A phenylalanine on a helix of the target, a putative gluconeogenesis factor from Clostridia, anchors a hydrophobic patch bordered by charged residues and loops. A helical minibinder of 72 residues lies across it.

Target sequence: MHADTFNPVNLKLYRDNPARGPRIVVIGGGTGLSTMLRGLKRYTQHICAVCTVADNGGSSGLLRKDLGILPPGDIRNCILALADTEPVMEKLMNHRFSEGSLNHQNFGNLFIAAMTEVCDGNFYEAVRKFSDVLAVTGKVLPVSLQDLNICAHLSDGRFIIGESAIGHEELPAGVRITDICMDPATATALPEVLEEIRQADLVVLGPGSLYTSIIPNLLFKEVREAIIQSAATTVYVCNIMTQPAETRGYNAQDHLRAILDACGKTSAQGLIDYCIVNNEPLEDSVLGVYKETHAETVFYDRDSIRQMGTKLIEANLVLIKNGKVRHDAAELAVQLMQLAHLAAAGKHQSASASPRLCMPEAW

Starting binder: MNWELFYESMKEISKKLTKREMDEIFKVFWDYYDEEGDEYADERRRFESMIRRLEAADREWREEDGLFSDDD

Predicted structure:
Amino acid sequence: MHADTFNPVNLKLYRDNPARGPRIVVIGGGTGLSTMLRGLKRYTQHICAVCTVADNGGSSGLLRKDLGILPPGDIRNCILALADTEPVMEKLMNHRFSEGSLNHQNFGNLFIAAMTEVCDGNFYEAVRKFSDVLAVTGKVLPVSLQDLNICAHLSDGRFIIGESAIGHEELPAGVRITDICMDPATATALPEVLEEIRQADLVVLGPGSLYTSIIPNLLFKEVREAIIQSAATTVYVCNIMTQPAETRGYNAQDHLRAILDACGKTSAQGLIDYCIVNNEPLEDSVLGVYKETHAETVFYDRDSIRQMGTKLIEANLVLIKNGKVRHDAAELAVQLMQLAHLAAAGKHQSASASPRLCMPEAW
Amino acid sequence: MNWELFYESMKEISKKLTKREMDEIFKVFWDYYDEEGDEYADERRRFESMIRRLEAADREWREEDGLFSDDD
């Protein structure tokens, strides 16, 4: 019997004074990451977003190929999400040129590229200056400053090189990604990322594409070790819908297994303390649209997830935007803040006692 | 936002862009404020001031080039 419950009143105190909020490290990518950051910043100023550097598609990939810089797209999106700036700045930094030699290039990405040149090739300093322009109070860090690619082995024997190629074509039925690796395998993580993980109250894995946004960050041994050794609570935010190019046919347990395999672990114990899954039903009309591309809701089995060594949190996390299923950033932020609050309280108490964390089962 | 740092950054970036490309960026700003109304009037004035400073700096550069800039 678990007697402890969340107290939503504590979250109002954080919303009223986010300068007192817990320290949260978020490891993910894509629009899911930046959307969740917008929700979290209402409750805490102490957010560190860690972005993969393996992106080789779109405007980011072209800049990477043509100028030899790290891909700025996820960095830009996270900085804009955490910015305290005029509303038009997002439109400016997302503007795509319509003609000339820069046709289809993203201005915000070019801004970061140009600032990298101003900083004598120092991408870290360029990102810091971009953050300063936009009055970011948290921070956004690349997981590494080294140029790298990710590669995938498929269950049908294929080998795919590059983030864009891995996420491009729908997988045939029954075909799975069996392994993700980085090239070079000797790439190292940015030391500041490791320090943020060590100091965090909460480490959030996701939201984001499993193999192209989450797992690439966990391929760094230093990152995995920092998570395991940290006093932080670690939570995985599971996808609501499968992604046919990466996770066709996956349930939540398959997502967790993939993370554990990438980390060289057989159990989530000591690595992923909680797994957040959606239990909000989706309308048939929405499901029908996804079915055309063999995408479906991510199903889960409570006992199977618990047997993997993690605790399950079930929540209503669906937001429909432009016909697409997204995480409800406000509700997700509430769930994450409850965990961060408990983690921060537990760390305060550990000097004299180690109170057992008791969470109500979500079911 | 840090307005002076933004101005200095845009000065450096403008050295890498054509006038047409810079005008395309300024058009994003103008289109936004044309749609948003008076609630953003102070913000609009700040951007107008920054744009005029950038144009003045660029005009000084073109004046140093003389009439040959008009032939391109």

Every structure and effect here is computed rather than measured, with outcomes resting on how a structure prediction model rates the interface. Each step mutates the binder's parent sequence, meaning the best design so far.

## Step 1: Positions 21 and 28

With p.Glu21Phe + p.Val28Gln, both in helix 2, the binder ranks far lower. Glu21 lies against the target's Phe97 and Leu102, whereas phenylalanine only grazes Ser101. Gln28 reaches target Phe97 but gives up valine's contacts with Lys91, Leu92 and His95. Either loss could matter, and the parent sequence stays.

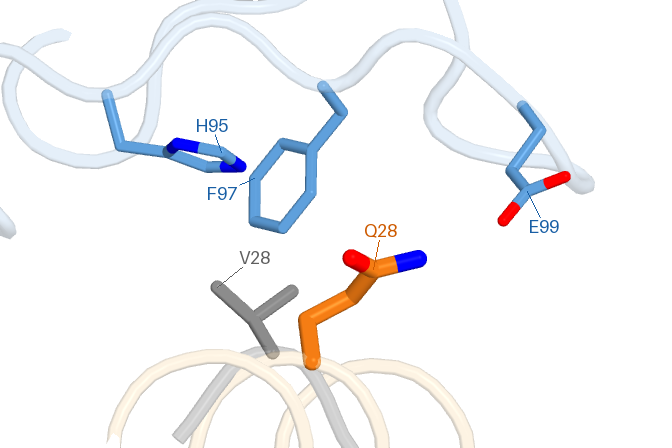
The p.Val28Gln site with the old binder overlaid on the new pose, showing the old side chain in gray, the new in orange, and target His95, Phe97 and Glu99 in blue. Throughout, dashed lines are the polar contacts of just the one model drawn; the text follows the consensus of the predictions, so the two can differ.

## Step 2: Positions 2 and 16

The pair p.Asn2Met + p.Lys16Trp leaves the ranking about level. In helix 1, Trp16 trades a salt bridge to target Glu117 for broader packing that takes in Leu110, Ala113 and Ala114. Position 2 loses its backbone hydrogen bond to target Val133. Gains and losses may cancel, and neither mutation is kept.

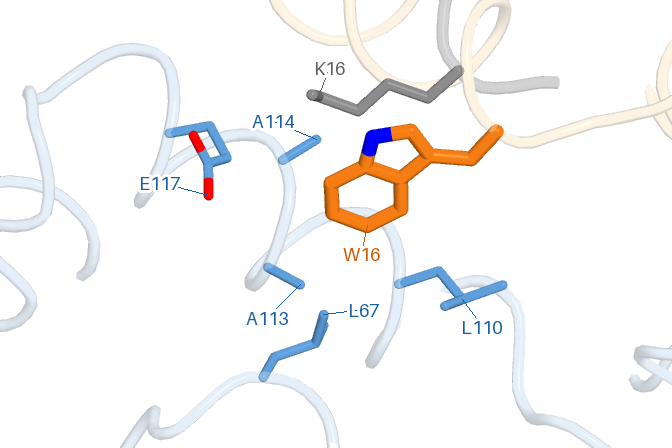
The p.Lys16Trp mutation beside target Leu110, Ala113, Ala114 and Glu117.

## Step 3: Positions 17, 21 and 33

A binder carrying p.Leu17Tyr + p.Glu21Asp + p.Tyr33Arg is predicted to bind more tightly. In the loop after helix 1, Leu17 hardly reaches the target, but tyrosine meets Leu110 and Ala114 and hydrogen bonds to the Leu110 backbone. Asp21 bonds to target Ser101, while Arg33 lets go of Val88. The new contacts plausibly outweigh the losses, and all three mutations carry forward.

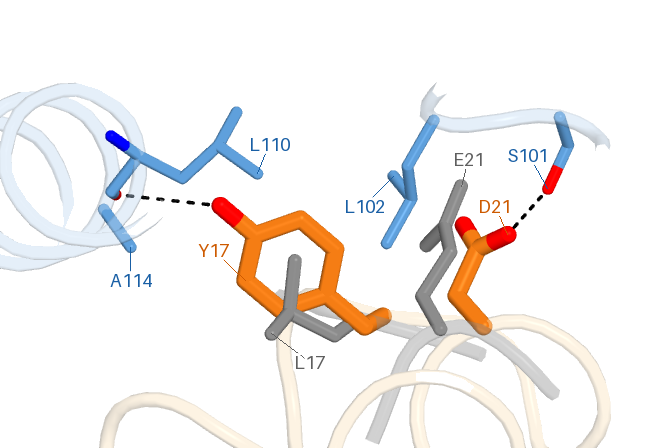
The p.Glu21Asp and p.Leu17Tyr sites, old binder overlaid on the new pose, with target Ser101, Leu102, Leu110 and Ala114.

## Step 4: Positions 21 and 36

Next, p.Asp21Glu + p.Glu36Met ranks higher and becomes the parent sequence. The restored Glu21 still touches target Leu102 but drops the bond to Ser101. Loop residue 36 rests on target Val88 before and after, and methionine may suit that nonpolar neighbor better than a carboxylate does, although its effect is not isolated.

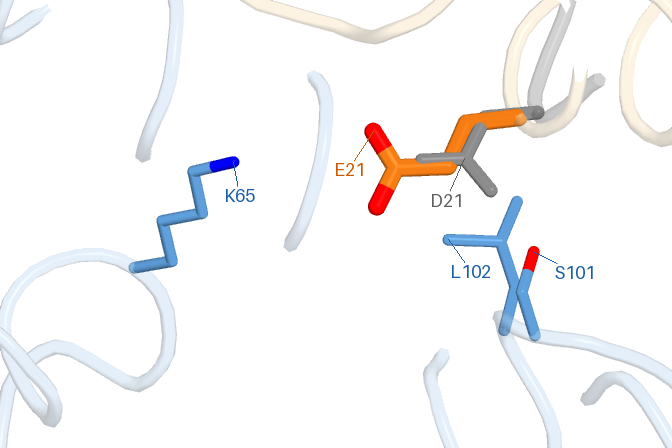
The p.Asp21Glu mutation near target Lys65, Ser101 and Leu102.

## Step 5: Positions 9, 24 and 46

The combination p.Ser9Asp + p.Glu24Arg + p.Arg46Asn is predicted to bind more weakly and is set aside. Glu24 hydrogen bonds to the target loop at Ser101 and Leu102, while arginine bonds to the Glu99 backbone instead. In helix 3, Asn46 forfeits a salt bridge with target Glu86. Asp9 adds contact with target Met115, apparently too little to compensate.

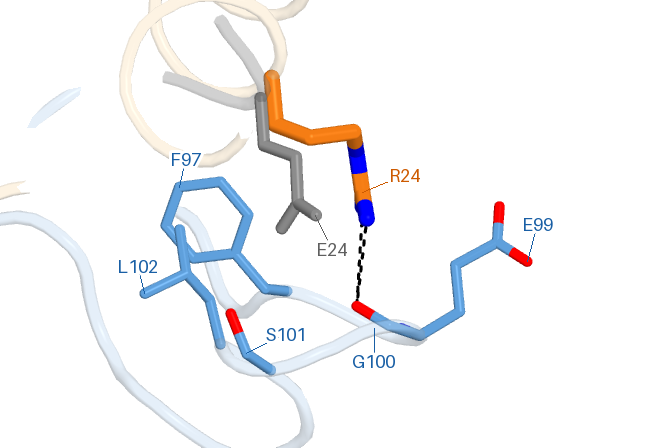
The p.Glu24Arg mutation with target Phe97 and Glu99 through Leu102.

## Step 6: Positions 3, 17 and 65

With p.Trp3Tyr + p.Tyr17Leu + p.Asp65Asn, the design ranks higher. At the start of helix 1, Tyr3 preserves tryptophan's packing against target Glu86 and Met89 and adds a hydrogen bond to Glu86, a possible source of the gain. Leu17 exchanges tyrosine's contacts for target Leu63, and position 65 has no lasting contact in either form. All three join the parent sequence.

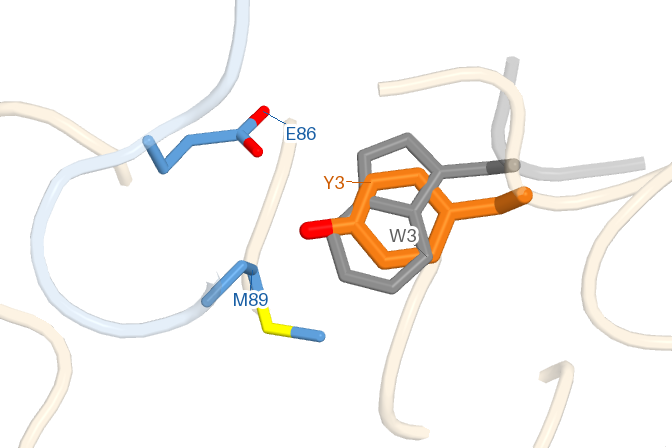
The p.Trp3Tyr mutation beside target Glu86 and Met89.

## Step 7: Positions 21 and 28

Predicted binding is far weaker for p.Glu21Phe + p.Val28Asp, so neither is retained. Phe21 cannot form the salt bridge that Glu21 now makes with target Arg64. Asp28 gains a hydrogen bond to target His95 but puts a charge against Phe97. Both designs with Phe21 have fallen sharply, though each also replaces Val28, so the cause stays ambiguous.

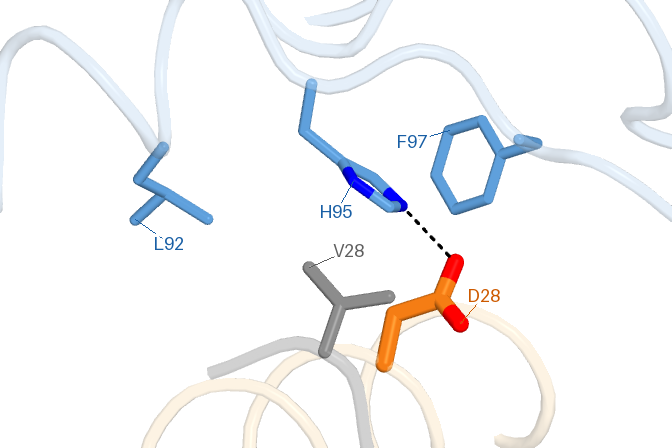
The p.Val28Asp mutation among target Leu92, His95 and Phe97.

## Step 8: Positions 10, 12 and 36

The variant p.Met10His + p.Glu12Trp + p.Met36Ile ranks far lower and is dropped. The contacts explain little: His10 still meets target Phe107 and Phe111, Trp12 still meets Val118, and Ile36 keeps Val88 while losing Glu86. One possibility is that polar histidine fits the aromatic patch less well than flexible, nonpolar methionine.

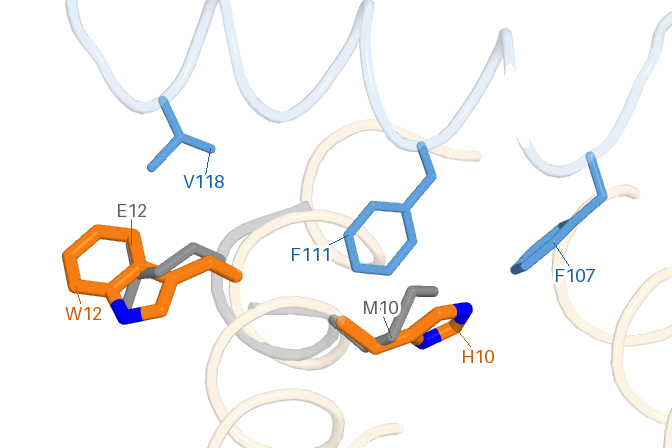
The p.Met10His and p.Glu12Trp mutations with target Phe107, Phe111 and Val118.

## Step 9: Positions 24, 28 and 36

Combining p.Glu24Gln + p.Val28Ala + p.Met36Ile makes little difference to predicted binding, and the parent sequence stands. Gln24 still bonds to the target loop's backbone, now at Glu99 and Ser101, while the small Ala28 only brushes His95 and Phe97. Ile36 is tolerated here, which points toward position 10 or 12 as the trouble in step 8.

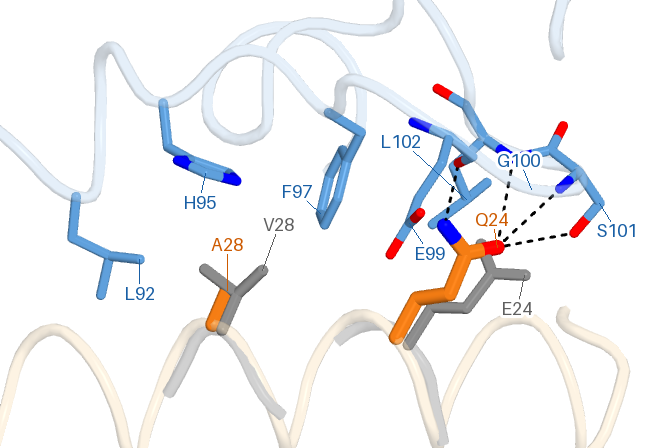
The p.Glu24Gln and p.Val28Ala mutations near target His95, Phe97, Glu99, Ser101 and Leu102.

## Step 10: Positions 1 and 28

After p.Met1Ile + p.Val28His, the binder ranks lower, and both are discarded. Ile1 holds the backbone hydrogen bond to target Asp84 but loses Leu134, and nearby Tyr3 parts from target Glu86. His28 adds a bond to the target's Leu92 backbone. Branched isoleucine may unsettle the binder's N terminus, or histidine may fit poorly despite its extra bond.

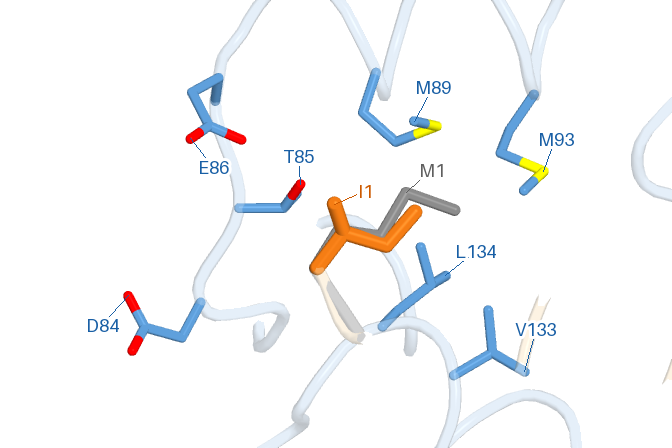
The p.Met1Ile mutation with target Asp84, Met89, Val133 and Leu134.

## Step 11: Positions 10, 24 and 32

The trio p.Met10Phe + p.Glu24Ser + p.Tyr32Lys is predicted to bind far more weakly. Short Ser24 loses the hydrogen bonds to the target loop. Lys32 keeps a bond to target His95 but lacks the ring that covered Val88 and Leu92. Phe10 retains methionine's partners, though its bulk might crowd them. Any of these could contribute, and none is kept.

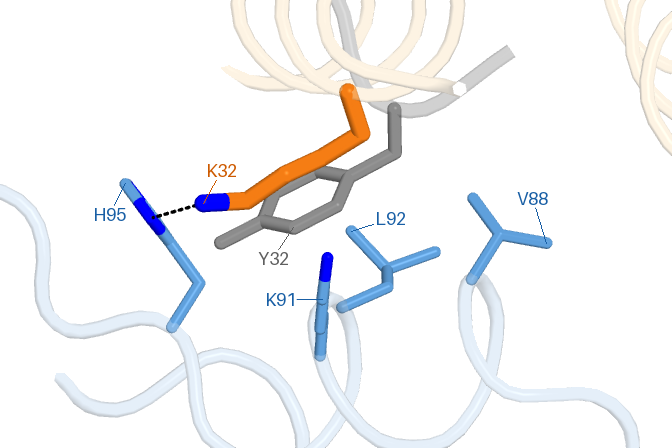
The p.Tyr32Lys mutation beside target Val88, Lys91, Leu92 and His95.

## Step 12: Positions 12 and 17

Introducing p.Glu12Ile + p.Leu17Thr lowers the ranking, leaving the parent sequence in place. Ile12 touches target Val118 just as glutamate does, but the smaller, more polar Thr17 no longer reaches Leu63. The salt bridge from Glu21 to target Arg64 also disappears, suggesting a looser hold on that loop.

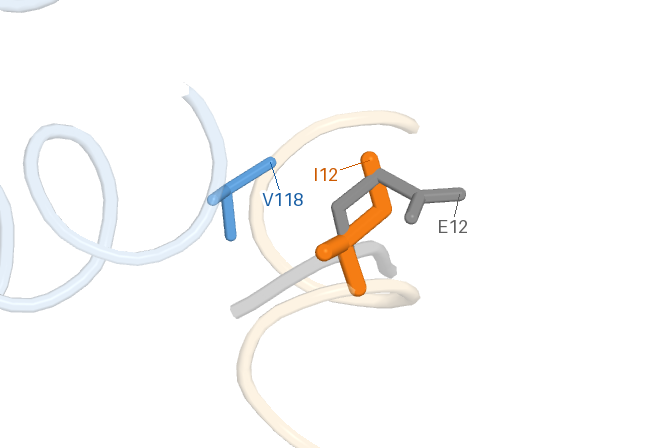
The p.Glu12Ile mutation next to target Val118.

## Step 13: Positions 13, 35 and 47

With p.Ile13Tyr + p.Glu35Val + p.Phe47Leu, the design ranks far lower and is not adopted. Ile13 nestles among target Phe111, Ala114 and Met115, whereas tyrosine, perhaps too large, keeps only Ala114. Val35 sacrifices a salt bridge to target Lys91. Leu47 maintains contact with target Met89.

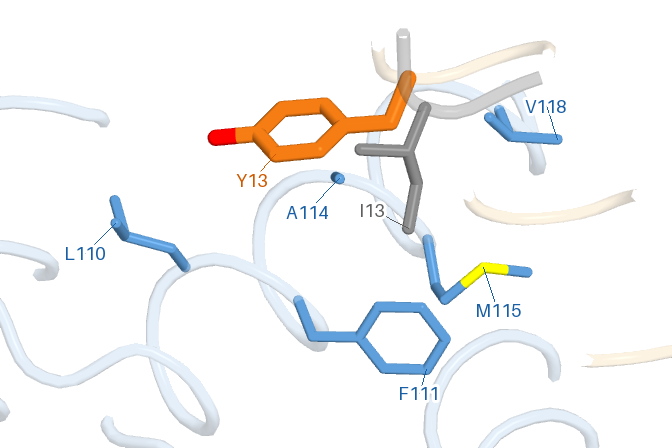
The p.Ile13Tyr mutation among target Leu110, Phe111, Ala114, Met115 and Val118.

## Step 14: Positions 9, 24 and 47

The set p.Ser9Asp + p.Glu24Leu + p.Phe47Leu ranks about even with the parent sequence, which is retained. Leu24 lies against target Gly100 and Leu102 without glutamate's hydrogen bonds, so those seem dispensable here. Asp9 still touches target Phe111, and Leu47 still touches Met89. Their tolerance suggests that the other mutations drive the declines in steps 5 and 13.

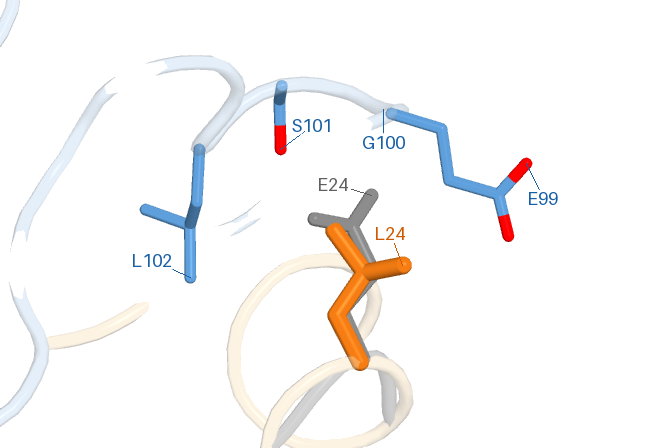
The p.Glu24Leu mutation beside target Glu99, Gly100, Ser101 and Leu102.

## The resulting design

The best design comes from step 6 and ranks far higher than the start, differing from it by p.Trp3Tyr + p.Tyr33Arg + p.Glu36Met + p.Asp65Asn.

Final binder: MNYELFYESMKEISKKLTKREMDEIFKVFWDYRDEMGDEYADERRRFESMIRRLEAADREWREENGLFSDDD

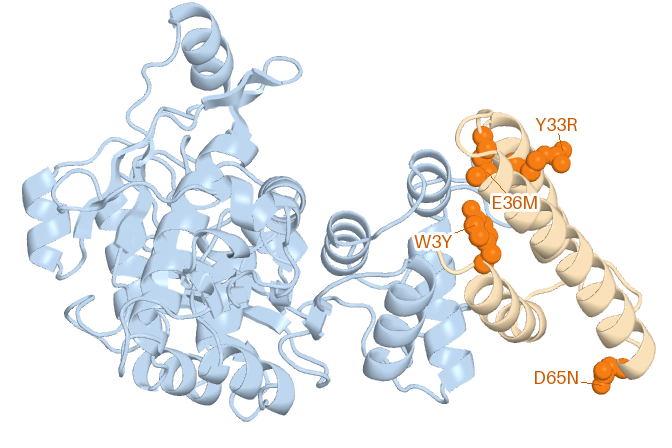
The whole final complex, with the target in pale blue, the binder in pale orange and side chains that differ from the start as orange spheres.

Because mutations come in groups, preferences at single positions are inferences. The predictions favor a nonpolar center, with binder Phe6, Met10, Ile13, Ile25 and Phe29 covering the patch around target Phe107 and Phe111. Beside it, they favor aromatic Tyr32 and nonpolar Met36 over target Val88, Met1 near Leu134, and leucine or tyrosine at binder position 17. At the rim, they favor matched polar partners: binder Tyr3, Glu21 and Glu35 with target Glu86, Arg64 and Lys91, respectively.

Binder position 24 appears to accept glutamine or leucine, and position 28 fares best when small and nonpolar. The predictions disfavor designs that put phenylalanine at 21, polar side chains at 28, histidine or phenylalanine at 10, tyrosine at 13, threonine at 17 or lysine at 32.